User: The target is large ribosomal subunit protein bL9 from the Parcubacteria group.

Target sequence: MKVILLAAVPGVGEKFAVKDVKGGYARNYLFPKKLAIPATPAALRDLAQKRAAWRKREEELAKHLRDIARALEGREFVFPVRVNAAGKVFGSVTKEMILRAMRDARLFTKERVDINIPHPLKEVGTHTVEVILKKGITARVRVVLQPQS

Starting minibinder: GGGSPYAELVDEAETAEEVVNYLKRLMRFYGVAEHIIESLEKWVKETGDLREYAKEAKRKVLLYVDEDDPLDELVEERFARVFRRVDELLGQ

Here is the predicted structure of the unmutated complex.
């Protein structure tokens, strides 16, 4: 049967795609979870308008995220850190600390943002880290762990 | 049924590598860039921390979910199954 997807469903398709699926899959999984609706003539007439509005929002979001990425690119965030006698950092600089510094600098507010480091930074010096935004948009920032006397 | 059930195959994973391969496919589906997926895979191979890997995979996937979609609940359900399977493989 033909269905209209209301969300991206792995292995099936993207949001607002029209897909042929087995009737049991639609009735027992997609419809109860509100992941799709039947592709009735009425639903198909409404689909073009919903798609256009969604595409426009996505384009506006992409432009906004690219502006954020440009503002981030090459920015430097300095974190004073304490070091032991061997020059090793006490503690670490976490992605949460870096994200907070970027928010404090008003680079973004409510946007979902992540940093491509799986563990905290523990070494003195300059670290280039990748900031990840939606739609595959990224920026590179410099995170500096600076010894504090 | 008629769609692809591959996103639900994590319950059949018998090794950490199978969980990693499942999560790589899931991240690709949501549009996570390949270099990010590869960087995270290198990290889990070096550390062996499968549970933290799964947490990071979830953070990447959530970047791509529309906040006004039902997908947040779907992602939570999928990752609950992932974490349960990880705990089973780790003997917890």
């Amino acid at each position: 049967m033909k269905v209209i997807l209301l969300a991206a469903v792995p292995g099936v398709g993207e949001k607002f795609a029209v897909k042929d699926v087995k009737g049991g899959y639609a009735r027992n999984y997609l419809f109860p979870k509100k992941l799709a609706i039947p592709a009735t003539p009425a639903a198909l007439r409404d689909l073009a308008q919903k798609r256009a509005a969604w595409r426009k929002r996505e384009e506006e979001l992409a432009k906004h995220l690219r502006d954020i990425a440009r503002a981030l690119e090459g920015r430097e965030f300095v974190f004073p850190v304490r070091v032991n006698a061997a020059g090793k950092v006490f503690g670490s600089v976490t992605k949460e600390m870096i994200l907070r510094a970027m928010r404090d600098a008003r680079l973004f507010t409510k946007e979902r943002v992540d940093i491509n480091i799986p563990h905290p930074l523990k070494e003195v010096g300059t670290h280039t880290v990748e900031v990840i935004l939606k739609k595959g948009i990224t920026a590179r920032v410099r995170v500096v762990l600076q010894p504090q006397s | 049924g008629g769609g692809s059930p591959y996103a639900e195959l994590v319950d059949e994973a018998e090794t950490a590598e199978e969980v990693v391969n499942y999560l790589k496919r899931l991240m690709r589906f949501y549009g996570v860039a390949e270099h990010i997926i590869e960087s995270l895979e290198k990290w889990v191979k070096e550390t062996g921390d499968l549970r933290e890997y799964a947490k990071e995979a979830k953070r990447k996937v959530l970047l791509y979910v529309d906040e006004d979609d039902p997908l947040d609940e779907l992602v939570e359900e999928r990752f609950a199954r992932v974490f349960r399977r990880v705990d089973e493989l780790l003997g917890q």

All structures and outcomes here come from prediction rather than measurement. What does the binder edit p.Tyr64Asn do?

Expert: It is expected to enhance affinity, and this design becomes the parent, the running best on which edits are made. In binder helix 4, Tyr64 rests against target Lys135, whereas Asn64 hydrogen-bonds to that residue's backbone. A short amide probably suits this loop backbone better than a bulky ring.

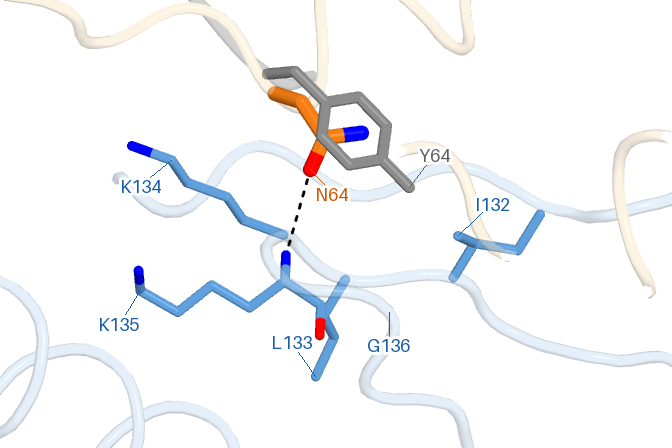
The p.Tyr64Asn edit beside target Lys134, Lys135 and Gly136, with the old side chain gray, the new one orange and target residues blue. Only one of the repeated predictions is pictured each time, with dashes for its possible hydrogen bonds; the description keeps to bonds found in a majority of the models.

User: What about p.Leu26Ile with p.Asp66Leu?

Expert: This design is predicted to bind worse, so the parent stays. Either side chain at binder position 26 meets target Pro10. The binder's loop residue Asp66 forms salt bridges with target Lys15 and Lys134 and a hydrogen bond with target Trp54, while leucine only grazes them. Losing that charge is the likelier cause, though the edits are not separated.

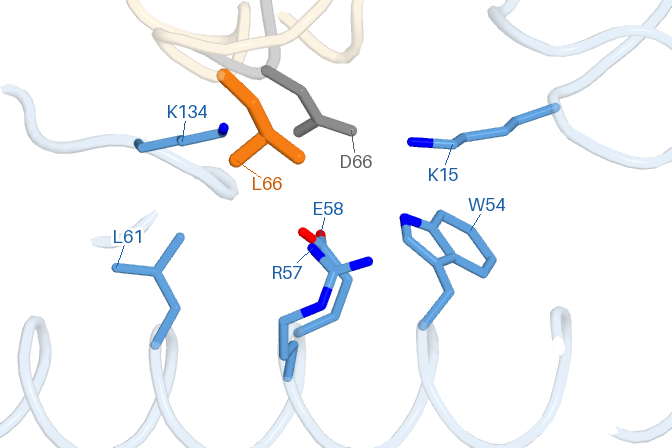
The p.Asp66Leu edit among target Lys15, Trp54 and Lys134.

User: How does p.His35Ser with p.Asp72Tyr fare?

Expert: Predicted binding is about the same, and neither is kept. In binder helix 3, serine preserves histidine's hydrogen bond to target Glu130. In helix 5, Tyr72 gives up aspartate's salt bridge to target Arg112, suggesting that this pairing is dispensable or offset by new binder contacts with target Gly136.

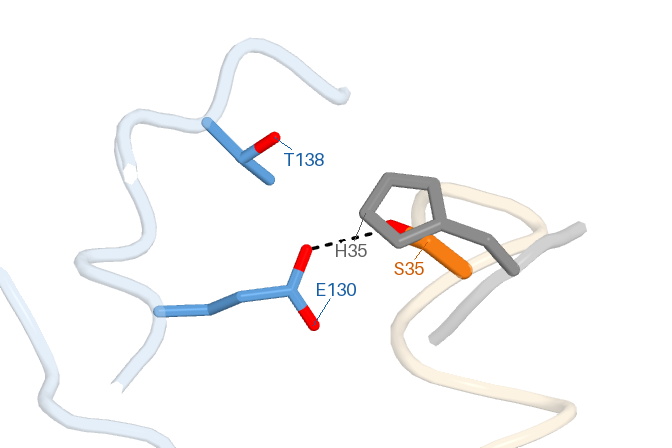
The p.His35Ser edit near target Glu130 and Thr138.

User: And p.Tyr6Ser?

Expert: The calculation is indifferent to it, leaving the parent in place. Tyr6, in binder helix 1, lies against target Pro10, while serine merely brushes target Gly11. The ring seems to add little, perhaps because other binder residues also cover that proline.

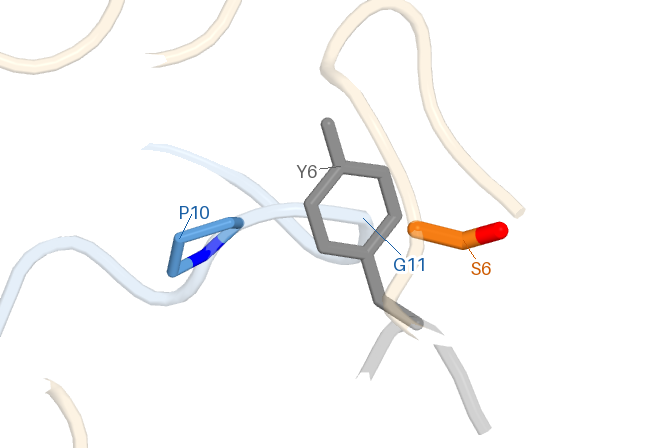
The p.Tyr6Ser edit beside target Pro10 and Gly11.

User: What happens with p.Gly2Val?

Expert: The modelled interaction hardly changes, and the parent stands. At the binder's N-terminus, Gly2 skims target Tyr29 and Val2 skims target Tyr25, so the added hydrophobic group finds little to cover.

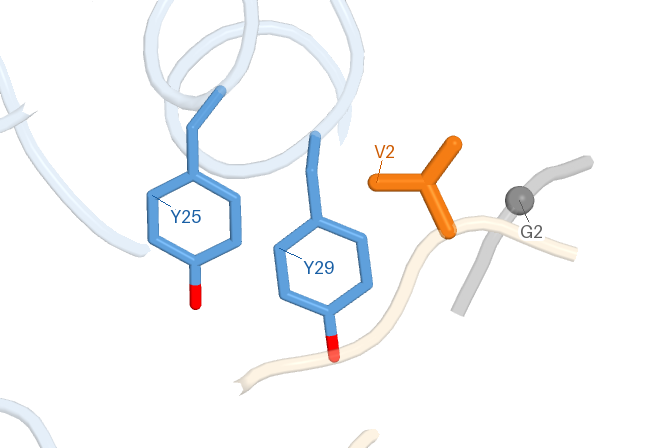
The p.Gly2Val edit with target Tyr25 and Tyr29.

User: What about p.Phe29Tyr together with p.Trp43Val?

Expert: The pair is disfavored by the calculation and dropped. Phe29, in binder helix 2, lies across target Ala8, Val9, Pro10 and Gly13. Tyrosine adds hydrogen bonds to that loop's backbone but packs against less of it, and binder Leu26 loses target Pro10. In helix 3, Val43 keeps tryptophan's contact with target Pro118 but not His119. Poorer nonpolar packing may be responsible, though this design cannot assign the loss to one edit.

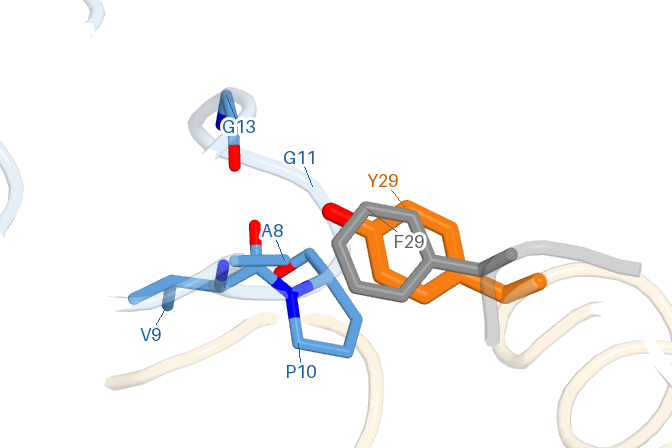
The p.Phe29Tyr edit against target Ala8, Val9, Pro10 and Gly13.

User: And p.Gly2Lys with p.Gly3Leu?

Expert: Expected affinity stays level, so the parent is retained. Both binder glycines only brush target Tyr29, and neither replacement finds a lasting partner. This tail appears peripheral to the interface.

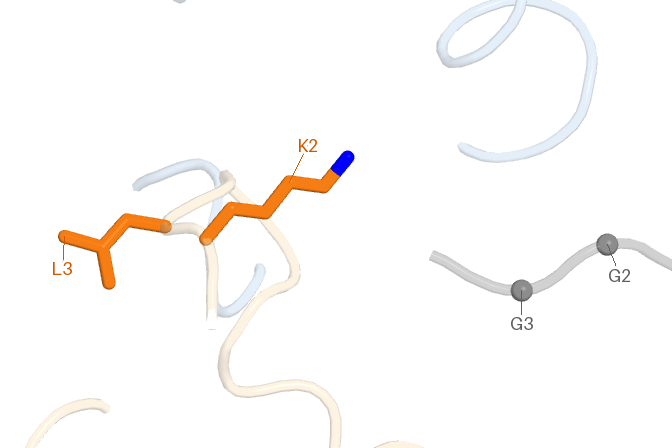
The p.Gly2Lys and p.Gly3Leu edits, with the old binder laid onto the new pose and no target residue close enough to draw.

User: What do p.Ile36Met and p.Asp72Pro do together?

Expert: They make a poorer predicted binder and are set aside. Ile36, in binder helix 3, fits against target Asn116, Glu130 and Ile132, while methionine retains only Ile132. Pro72 loses the salt bridge to target Arg112, but so does tyrosine in a design with no predicted penalty. Reduced packing at 36 or proline's strain on helix 5 is therefore more plausible, and both could contribute.

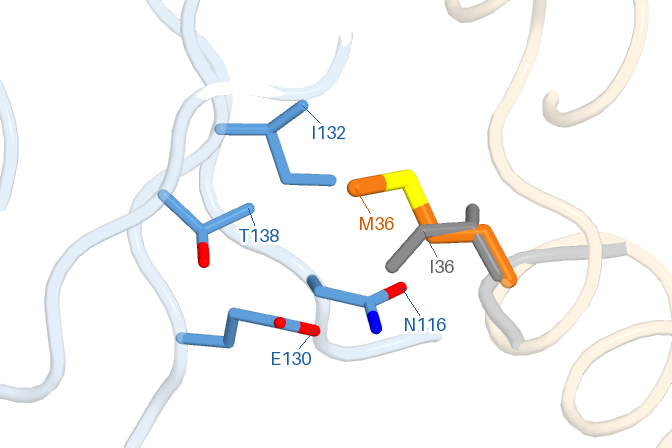
The p.Ile36Met edit among target Asn116, Glu130, Ile132 and Thr138.

User: How about p.Leu40Val?

Expert: It is predicted to bind about as well as the parent and is not adopted. Both side chains, in binder helix 3, scarcely reach target Asn116, so shortening this one probably sacrifices little.

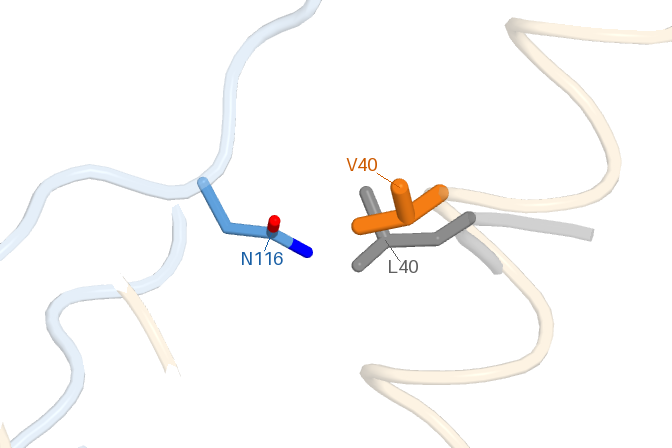
The p.Leu40Val edit near target Asn116.

User: What about p.Glu52Arg with p.Leu71Ala?

Expert: The modelled interaction gets stronger, and both edits enter the parent. In binder helix 4, position 52 reverses charge but remains at the fringe of target Pro118. In helix 5, Ala71 gives up most of leucine's packing against target Ala7 and Ala8. Elsewhere, binder Arg59 gains contact with target Lys95, while binder Asp66 loses its bonds to target Lys15 and Trp54. These contacts do not explain the gain, and neither edit can be credited alone.

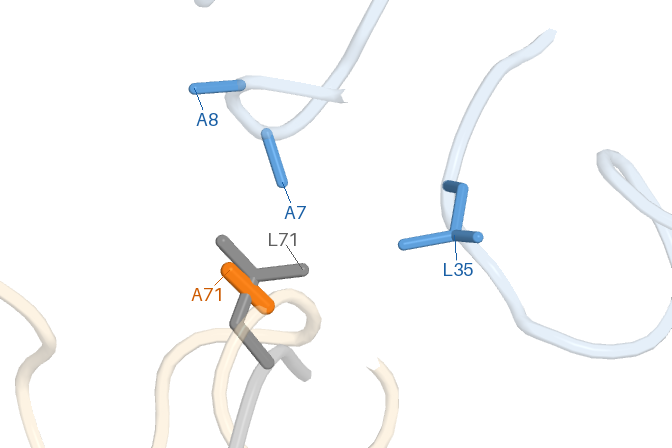
The p.Leu71Ala edit beside target Ala7, Ala8 and Leu35.

User: And p.Arg59Leu with p.Lys60Gly?

Expert: They are expected to reduce affinity, so the parent is unchanged. In binder helix 4, Arg59 forms salt bridges with target Glu96 and Asp114, while Lys60 pairs with Asp114 and leans on target Ile132. Leu59 makes only glancing contact, and Gly60 has no steady partner. Removing both positive charges and their packing probably leaves this acidic patch poorly matched, and glycine may also loosen the helix.

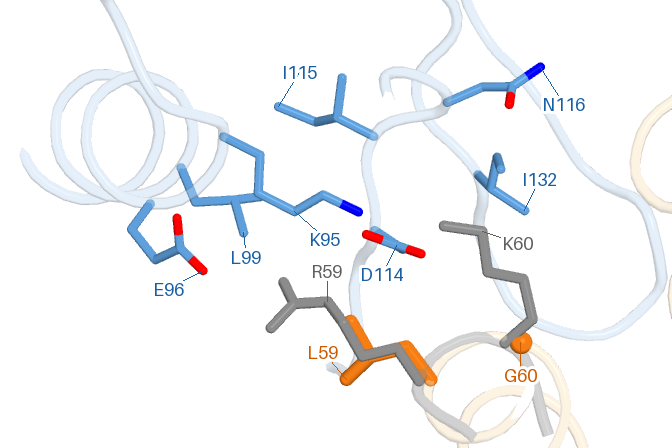
The p.Arg59Leu and p.Lys60Gly edits facing target Lys95, Glu96, Asp114 and Ile132.

User: How does p.Asp72Trp with p.Arg78Leu fare?

Expert: This design is predicted to bind better and becomes the parent. Neither helix 5 edit adds direct packing: Trp72 only grazes target Arg112, as aspartate does by this stage, and Leu78 touches target Pro10 less than arginine does. Elsewhere, binder Tyr30 gains packing and a hydrogen bond to the backbone of target Ala8, and binder His35 bonds to target Thr138. The benefit may be indirect, through how the binder settles, and belongs to the pair.

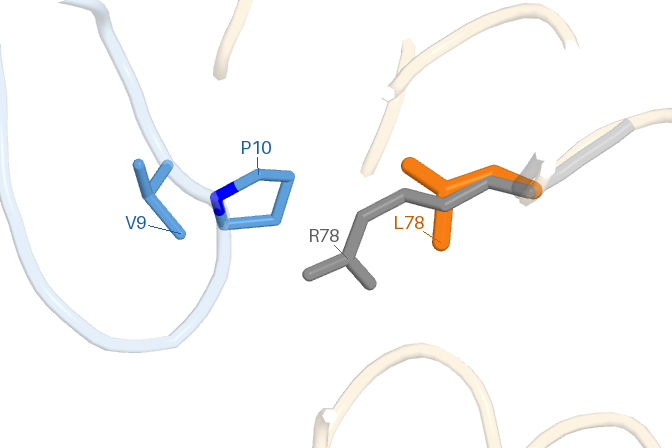
The p.Arg78Leu edit near target Val9 and Pro10.

User: What does p.Leu63Asn do?

Expert: The calculation has no real preference, and leucine stays. In binder helix 4, Leu63 nestles against target Arg112, Val113 and Ile132. Asparagine instead hydrogen-bonds to the backbone of Ile132, apparently an even trade of packing for a polar bond.

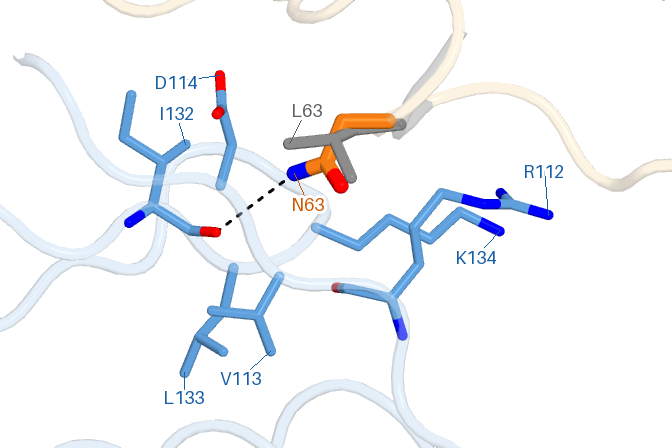
The p.Leu63Asn edit among target Arg112, Val113 and Ile132.

User: What about p.Gly2Leu with p.Trp43Val?

Expert: Modelled binding is essentially unchanged, and neither is carried forward. Binder Leu2 just reaches target Asn28 and Tyr29, while binder Val43 again keeps target Pro118 and loses His119. This tolerance points toward p.Phe29Tyr as the costlier edit in the earlier pairing, although the parent differs.

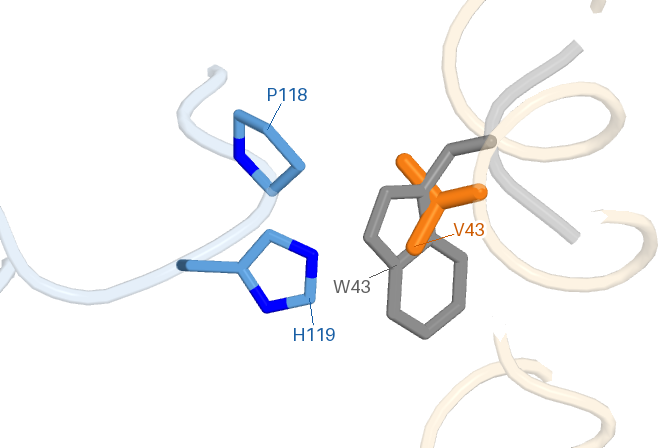
The p.Trp43Val edit beside target Pro118 and His119.

User: And p.Trp43Ser with p.Lys60Ile?

Expert: This is a comparable predicted binder, so the parent remains. Binder Ser43 hardly reaches target Pro118, again suggesting that the large ring is optional. Binder Ile60 loses the salt bridge to target Asp114 but, unlike glycine, still packs against target Ile132. With Arg59 present, bulk at position 60 may matter more than charge.

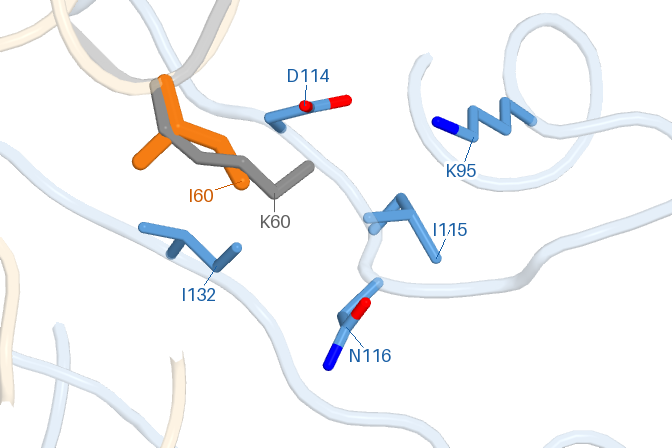
The p.Lys60Ile edit near target Lys95, Asp114 and Ile132.

User: Which design ranks highest overall, and what does this target want from a binder?

Expert: The design carrying p.Glu52Arg, p.Tyr64Asn, p.Leu71Ala, p.Asp72Trp and p.Arg78Leu ranks highest. It is predicted to bind far better than the start, with a confidently modelled interface.

Its sequence: GGGSPYAELVDEAETAEEVVNYLKRLMRFYGVAEHIIESLEKWVKETGDLRRYAKEAKRKVLLNVDEDDPAWELVEELFARVFRRVDELLGQ

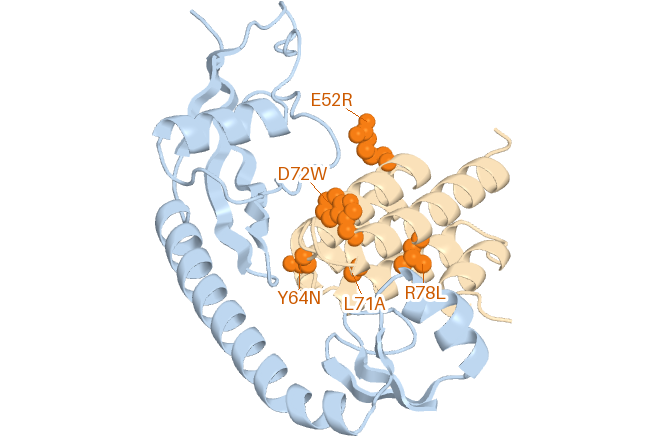
The whole final complex, with the target pale blue, the binder pale orange and side chains that differ from the start as orange spheres.

The predictions favor nonpolar cover for the target loop from Ala8 to Pro10, supplied by binder Leu26, Phe29 and Tyr30, and a branched hydrophobic residue at binder position 36 against target Ile132. They favor asparagine over tyrosine at 64, bonding to the backbone of target Lys135, the only gain traced to a single edit. They also appear to favor matched charges: binder Arg59 near target Asp114 and binder Asp66 near target Lys134, with enough side chain at 60 to reach target Ile132. Binder Arg52 with Ala71, and Trp72 with Leu78, are supported only as pairs.

Binder positions 2, 3, 6, 35, 40, 43 and 63 tolerate the replacements tried in at least one design. The predictions argue against stripping both side chains at 59 and 60 of their contacts. With less certainty, since each comes with a second edit, they also argue against leucine at 66, tyrosine at 29, methionine at 36 and proline at 72.